# Mutations in a minibinder against a RanBP2-type domain-containing protein

The target was a RanBP2-type domain-containing protein from Gammaproteobacteria.

Target sequence: MDNWFNLYRASHSLEAHALKGALEVEGIPVRLSGEGLAGAVGELPVDLLQVTLLVREQDRSRAGRVIERYQQRQGNGWLCGQCGEENEANFEICWRCRHDPHDA

Starting binder sequence: PRRLIEAYYEAFLRILAAVVPEGEREARQRRFDASVRRIEREARSAKEVKRLMFNAYREVFPDGPRRELALILEVGEARLRRRQ

All structures and binding outcomes described here were computed, and none was measured experimentally.

(1) R66N replaced a helix 4 arginine that formed salt bridges with target E86 and E88 and lay against F91 and W95. The mutation was predicted to be neutral, and the starting design remained the parent. Asparagine kept only the aromatic contacts, suggesting that the salt bridges were dispensable.

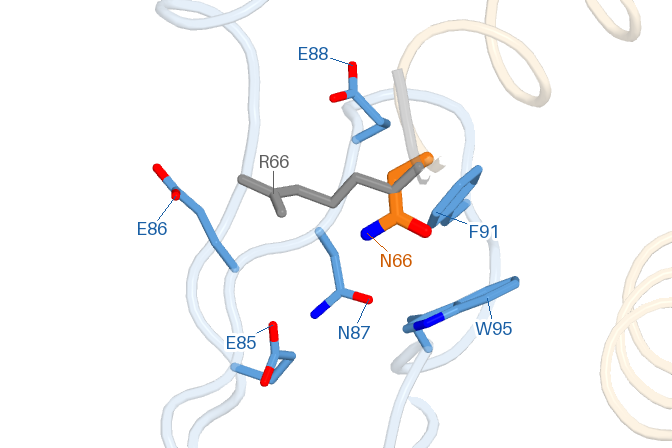
R66N, with the old side chain gray, the new one orange, and target residues including E86, E88, F91 and W95 blue. Each close-up shows one of several predicted models, with close polar atoms joined by dashes; the text counts only contacts that most of the models share.

(2) A46P altered a helix 3 position without stable target contacts, and A70S a helix 4 alanine touching target E88, N90 and F91. Predicted affinity held steady, and neither was kept. Serine added hydrogen bonds to target R73 and N90, perhaps only repaying the cost of removing water from its hydroxyl.

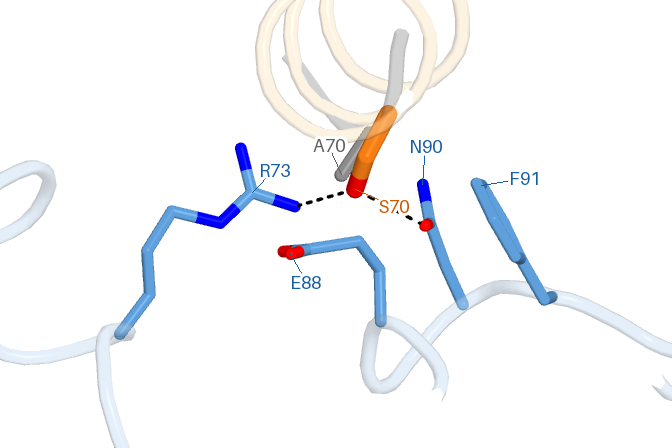
A70S with target R73, E88, N90 and F91.

(3) V19M changed a helix 1 valine lying against target S13 and H17, while R58M changed a helix 3 arginine contacting target W95 and R96. The pair was predicted to be neutral and was not retained. Binder M19 touched target L14, and binder M58 stayed against target W95. Relief of charge repulsion near R96 may have offset a lost hydrogen bond to the W95 backbone.

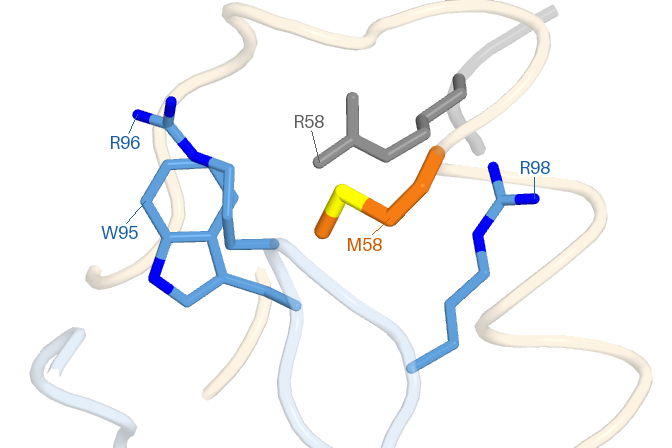
R58M with target W95, R96 and R98.

(4) R66H and R79L removed helix 4 arginines, the former contacting target E86, E88, F91 and W95, the latter V25. Together they were expected to reduce affinity. The complex could not be modelled reliably, so contacts offered no explanation.

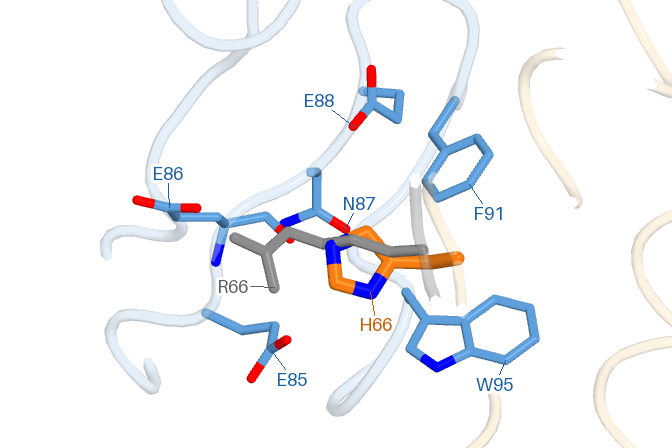
R66H near target E86, E88, F91 and W95.

(5) L71S replaced a helix 4 leucine nestled among target A18, L19, A22 and Y70. Predicted affinity fell. The binder's placement was uncertain, but a small polar serine would probably leave this hydrophobic patch poorly filled.

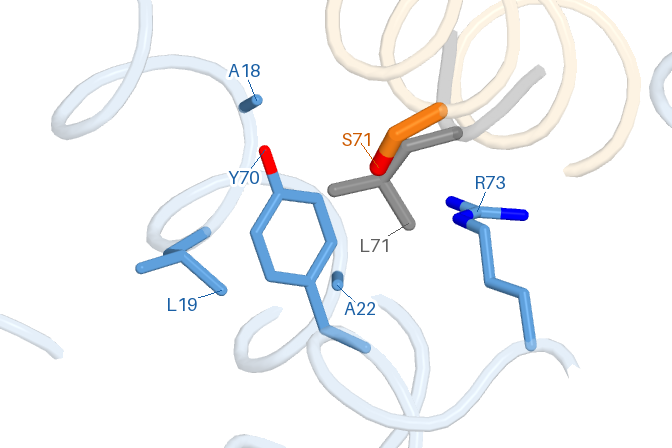
L71S with target A18, L19, A22, Y70 and R73.

(6) V19N changed the helix 1 contact with target S13 and H17, and R66I the helix 4 contact with target E86, E88, F91 and W95. The combination was predicted to diminish binding. No dependable structure emerged, and neither mutation could be singled out.

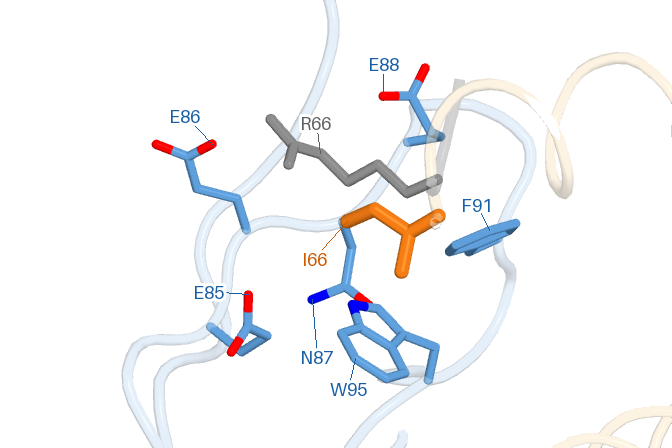
R66I near target E86, E88, F91 and W95.

(7) R67H exchanged a helix 4 arginine that hydrogen-bonded to target Y70 and touched Q74 and E88. Predicted affinity was essentially unchanged, and the parent stood. Histidine still reached Q74 and E88 and hydrogen-bonded to the latter, apparently an even trade.

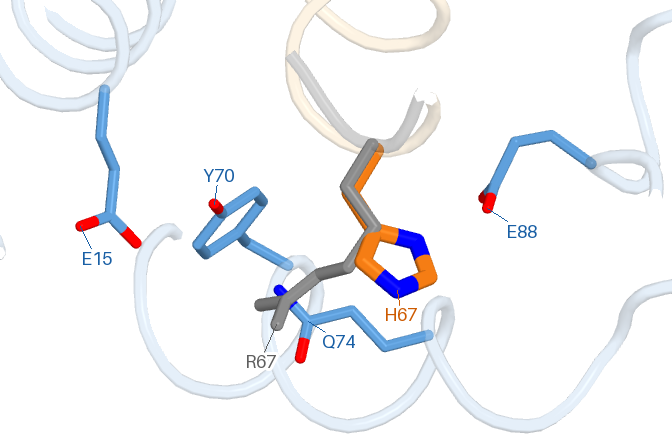
R67H with target E15, Y70, Q74 and E88.

(8) R51V and F54M both lay in helix 3, where the arginine had touched target I93 and R98, and the phenylalanine F91, I93 and W95. The pair was predicted to boost binding greatly, and this design became the parent. Valine contacted target I93, W95 and R98, while methionine retained F91 and W95. Binder N55 switched its hydrogen bond from target R98 to the W95 backbone. A compact nonpolar residue plausibly suited this surface better than a positive charge beside R98, although this design alone did not separate the mutations.

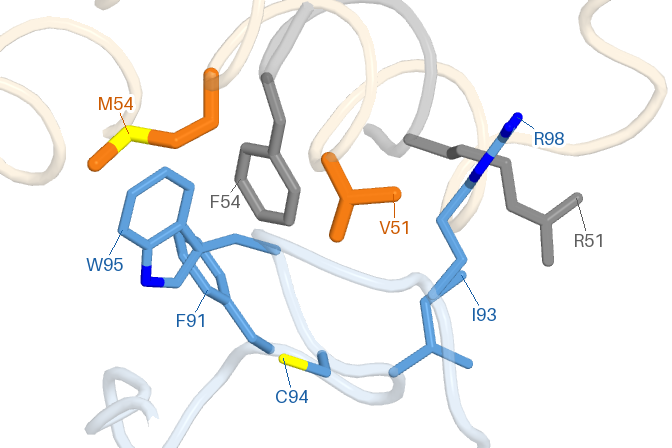
R51V and F54M with target F91, I93, C94, W95 and R98.

(9) I15F enlarged a helix 1 residue resting on target H17, and G64W a loop glycine that grazed target L14. Predicted affinity fell sharply. Phenylalanine reached target L14, H17 and A18, and tryptophan H12 and L14, but binder V19 and P65 lost their respective contacts with target S13 and H12. The rings may have crowded this region, or the loop may have needed glycine's flexibility.

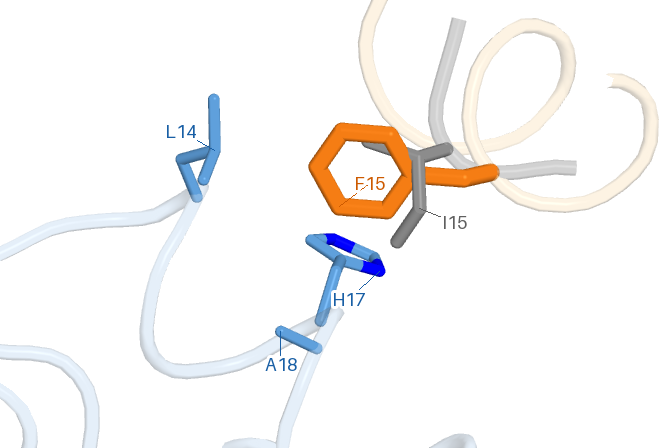
I15F with target L14, H17 and A18.

(10) V51W replaced the helix 3 valine against target I93, W95 and R98, and R79I a helix 4 arginine skimming target G21, E24 and V25. These mutations were predicted to be strongly deleterious. Tryptophan hydrogen-bonded to the target C94 backbone but lacked the W95 contact, while isoleucine touched V25. Neighbouring helix 3 contacts also disappeared, although either mutation could have caused the decline.

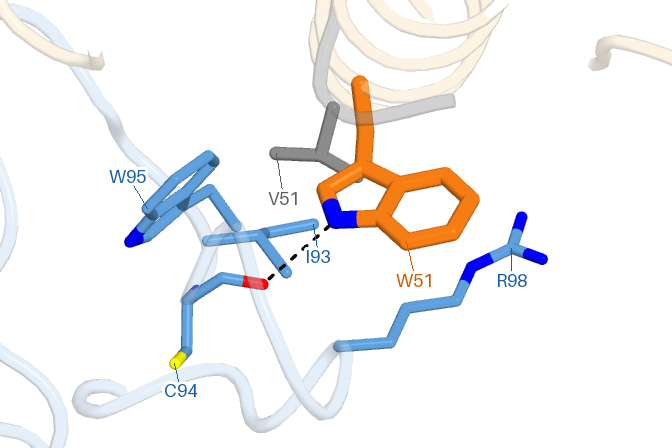
V51W with target I93, C94, W95 and R98.

(11) V19L lengthened the helix 1 residue against target S13 and H17, and A70N the helix 4 residue against target E88. The pair was expected to reduce affinity markedly. Leucine merely brushed target L14, while asparagine hydrogen-bonded to E88 and N90. Lost helix 1 packing or crowding at binder position 70 may have outweighed those bonds.

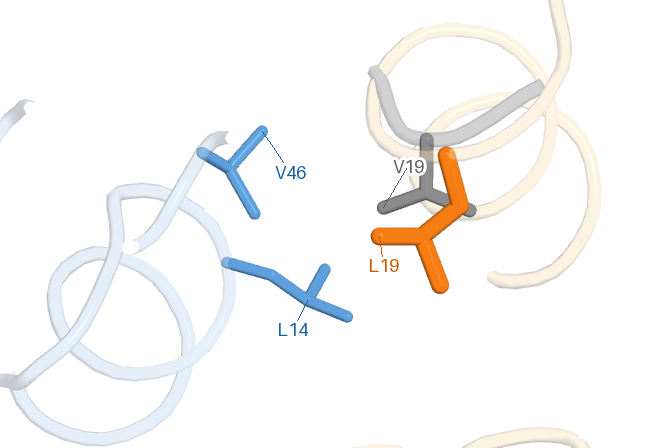
V19L with target L14 and V46, the old binder superimposed on the new pose.

(12) V51Y changed the helix 3 valine contacting target I93, W95 and R98, and F61I a loop residue without persistent contacts in this parent. The combination was predicted to be neutral and was not kept. Tyrosine touched I93 and R98 but not W95, so neither an aromatic ring at binder position 51 nor that missing contact readily explained design 10.

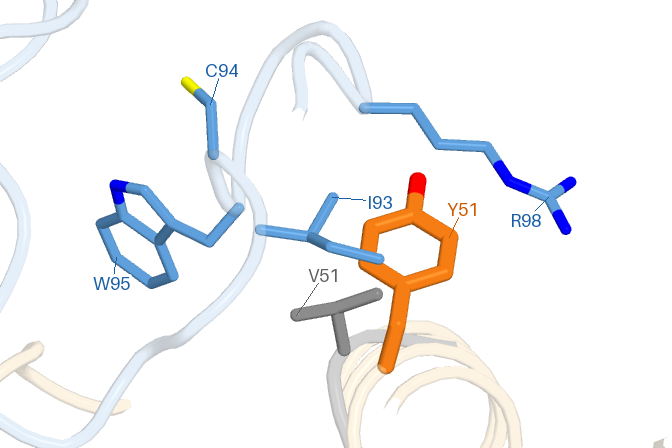
V51Y with target I93, C94, W95 and R98.

(13) M53F altered a helix 3 residue with no lasting target contact. E68D shortened a helix 4 glutamate that touched target H12, L14 and E15 and hydrogen-bonded to Y70. Predicted affinity fell steeply. Aspartate bonded to H12 instead, possibly being too short to reach Y70, though M53F might also have disturbed the binder's own packing.

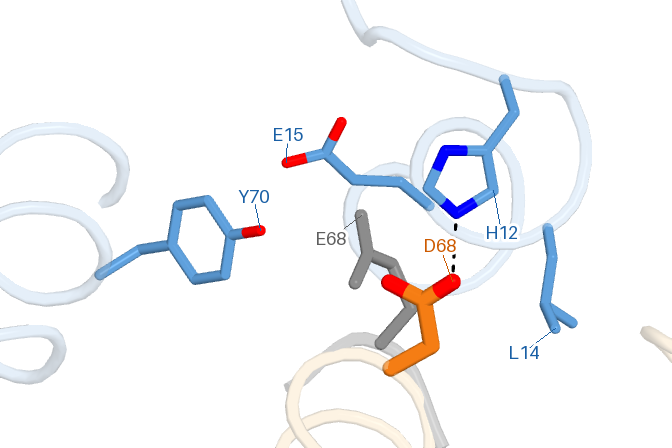
E68D with target H12, L14, E15 and Y70.

(14) M54F restored phenylalanine in helix 3, where methionine lay against target F91 and W95. Predicted affinity rose, and this design became the parent. The ring had the same partners and probably fitted their aromatic surfaces better than a flexible chain. Only R51V now differed from the start, which tied the gain in design 8 to that mutation.

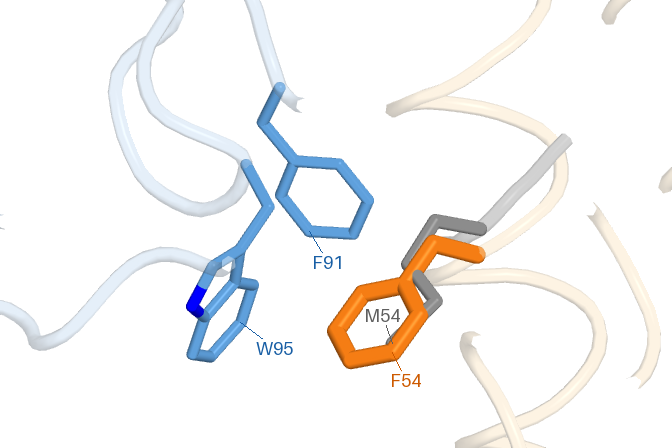
M54F with target F91 and W95.

(15) A18H replaced a binder helix 1 alanine touching target H17, and V75Q a helix 4 valine against target G21 and A22. Together they were predicted to diminish binding. Both retained those contacts, and glutamine also reached target V25 and hydrogen-bonded to the backbone of target A18. A longer polar side chain may have suited this close helical contact poorly, but its effect was not isolated.

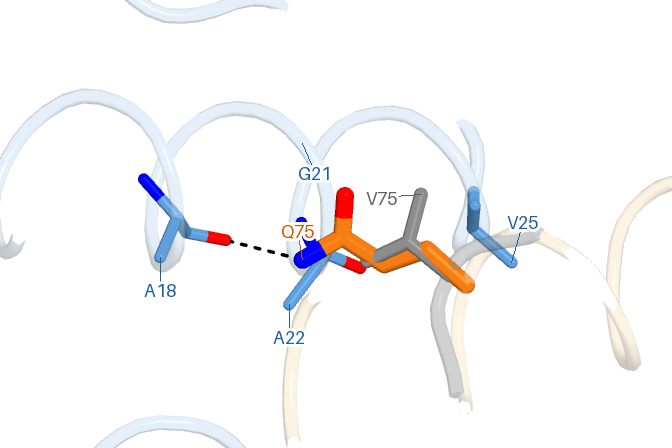
V75Q with target A18, G21, A22 and V25.

(16) V75F alone changed the same helix 4 valine over target G21 and A22. It was predicted to be highly deleterious. Phenylalanine touched G21 and V25, while binder E68, I72 and A78 lost interactions with target Y70, A18 and V25, respectively. The ring probably wedged the helices apart.

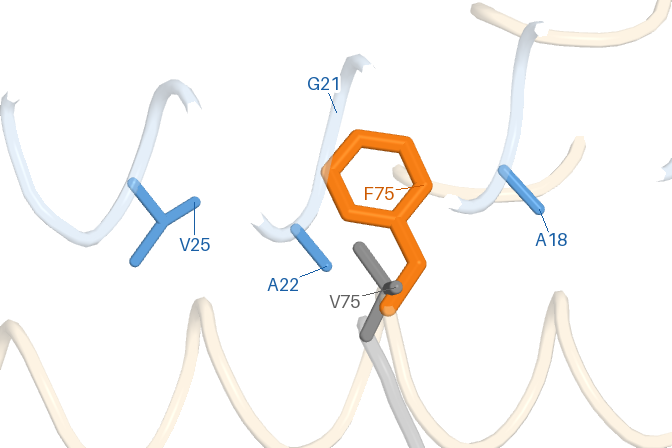
V75F with target A18, G21, A22 and V25.

(17) R58Y replaced the helix 3 arginine on target W95. R67Q replaced the helix 4 arginine that formed a salt bridge with target E15 and contacted Y70 and Q74. Predicted affinity barely moved, and the parent was retained. Tyrosine kept W95 and glutamine hydrogen-bonded to the Y70 backbone, suggesting that neither charge was essential.

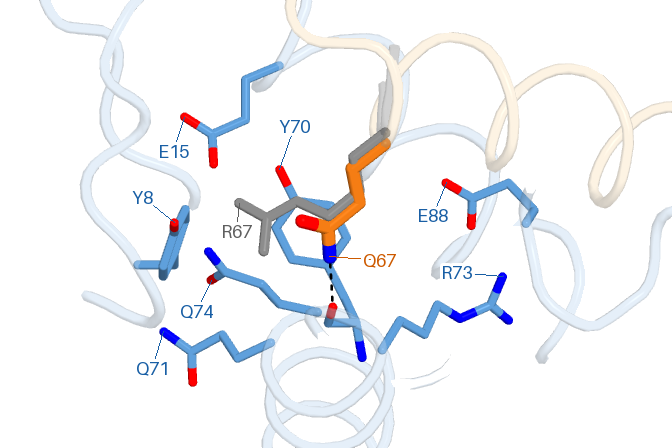
R67Q with target residues including E15, Y70 and Q74.

(18) N55G and R58M changed helix 3 residues lying against target W95, with the asparagine also hydrogen-bonded to its backbone. They were predicted to be neutral and were not carried forward. Glycine scarcely reached W95, but methionine maintained contact, which may have sufficed alongside binder V51 and F54.

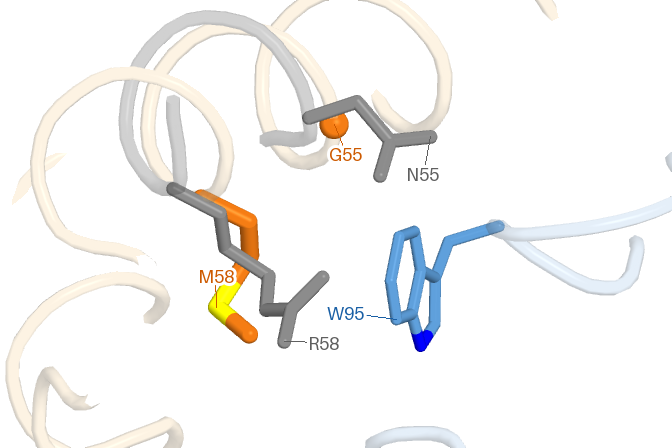
N55G and R58M with target W95.

(19) R37E reversed a helix 2 charge lacking stable target contacts. E68T replaced the helix 4 glutamate contacting target H12, L14, E15 and Y70. No appreciable change in affinity was predicted, and neither was kept. Threonine preserved the Y70 hydrogen bond, so that bond, rather than side-chain length alone, may have distinguished this design from design 13.

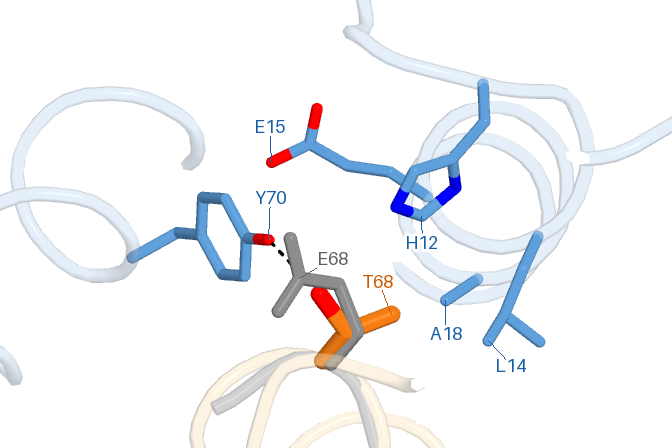
E68T with target H12, L14, E15, A18 and Y70.

Design 14 ranked best overall, carrying only R51V and having far higher predicted affinity than the start.

Final binder sequence: PRRLIEAYYEAFLRILAAVVPEGEREARQRRFDASVRRIEREARSAKEVKVLMFNAYREVFPDGPRRELALILEVGEARLRRRQ

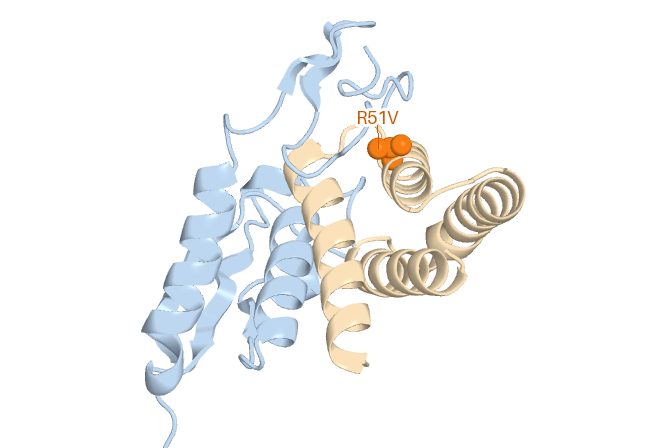
The final complex, with the target pale blue, the binder pale orange and the R51V side chain as orange spheres.

The predictions favored well-fitted nonpolar side chains on two target surfaces. Against target F91, I93 and W95, binder helix 3 did better with valine than arginine at position 51, and with phenylalanine than methionine at 54. Against target A18, L19, G21 and A22, binder helix 4 was best served by leucine at 71 and a compact valine at 75. Surrounding polar positions, including binder 55, 58, 66, 67 and 68, tolerated some replacements, and new hydrogen bonds did not reliably raise predicted affinity.

The clearest things to avoid were serine at binder position 71 and a bulky ring at 75. Paired mutations also argued, less conclusively, against large aromatics at binder 15 and 64, tryptophan at 51 and aspartate at 68.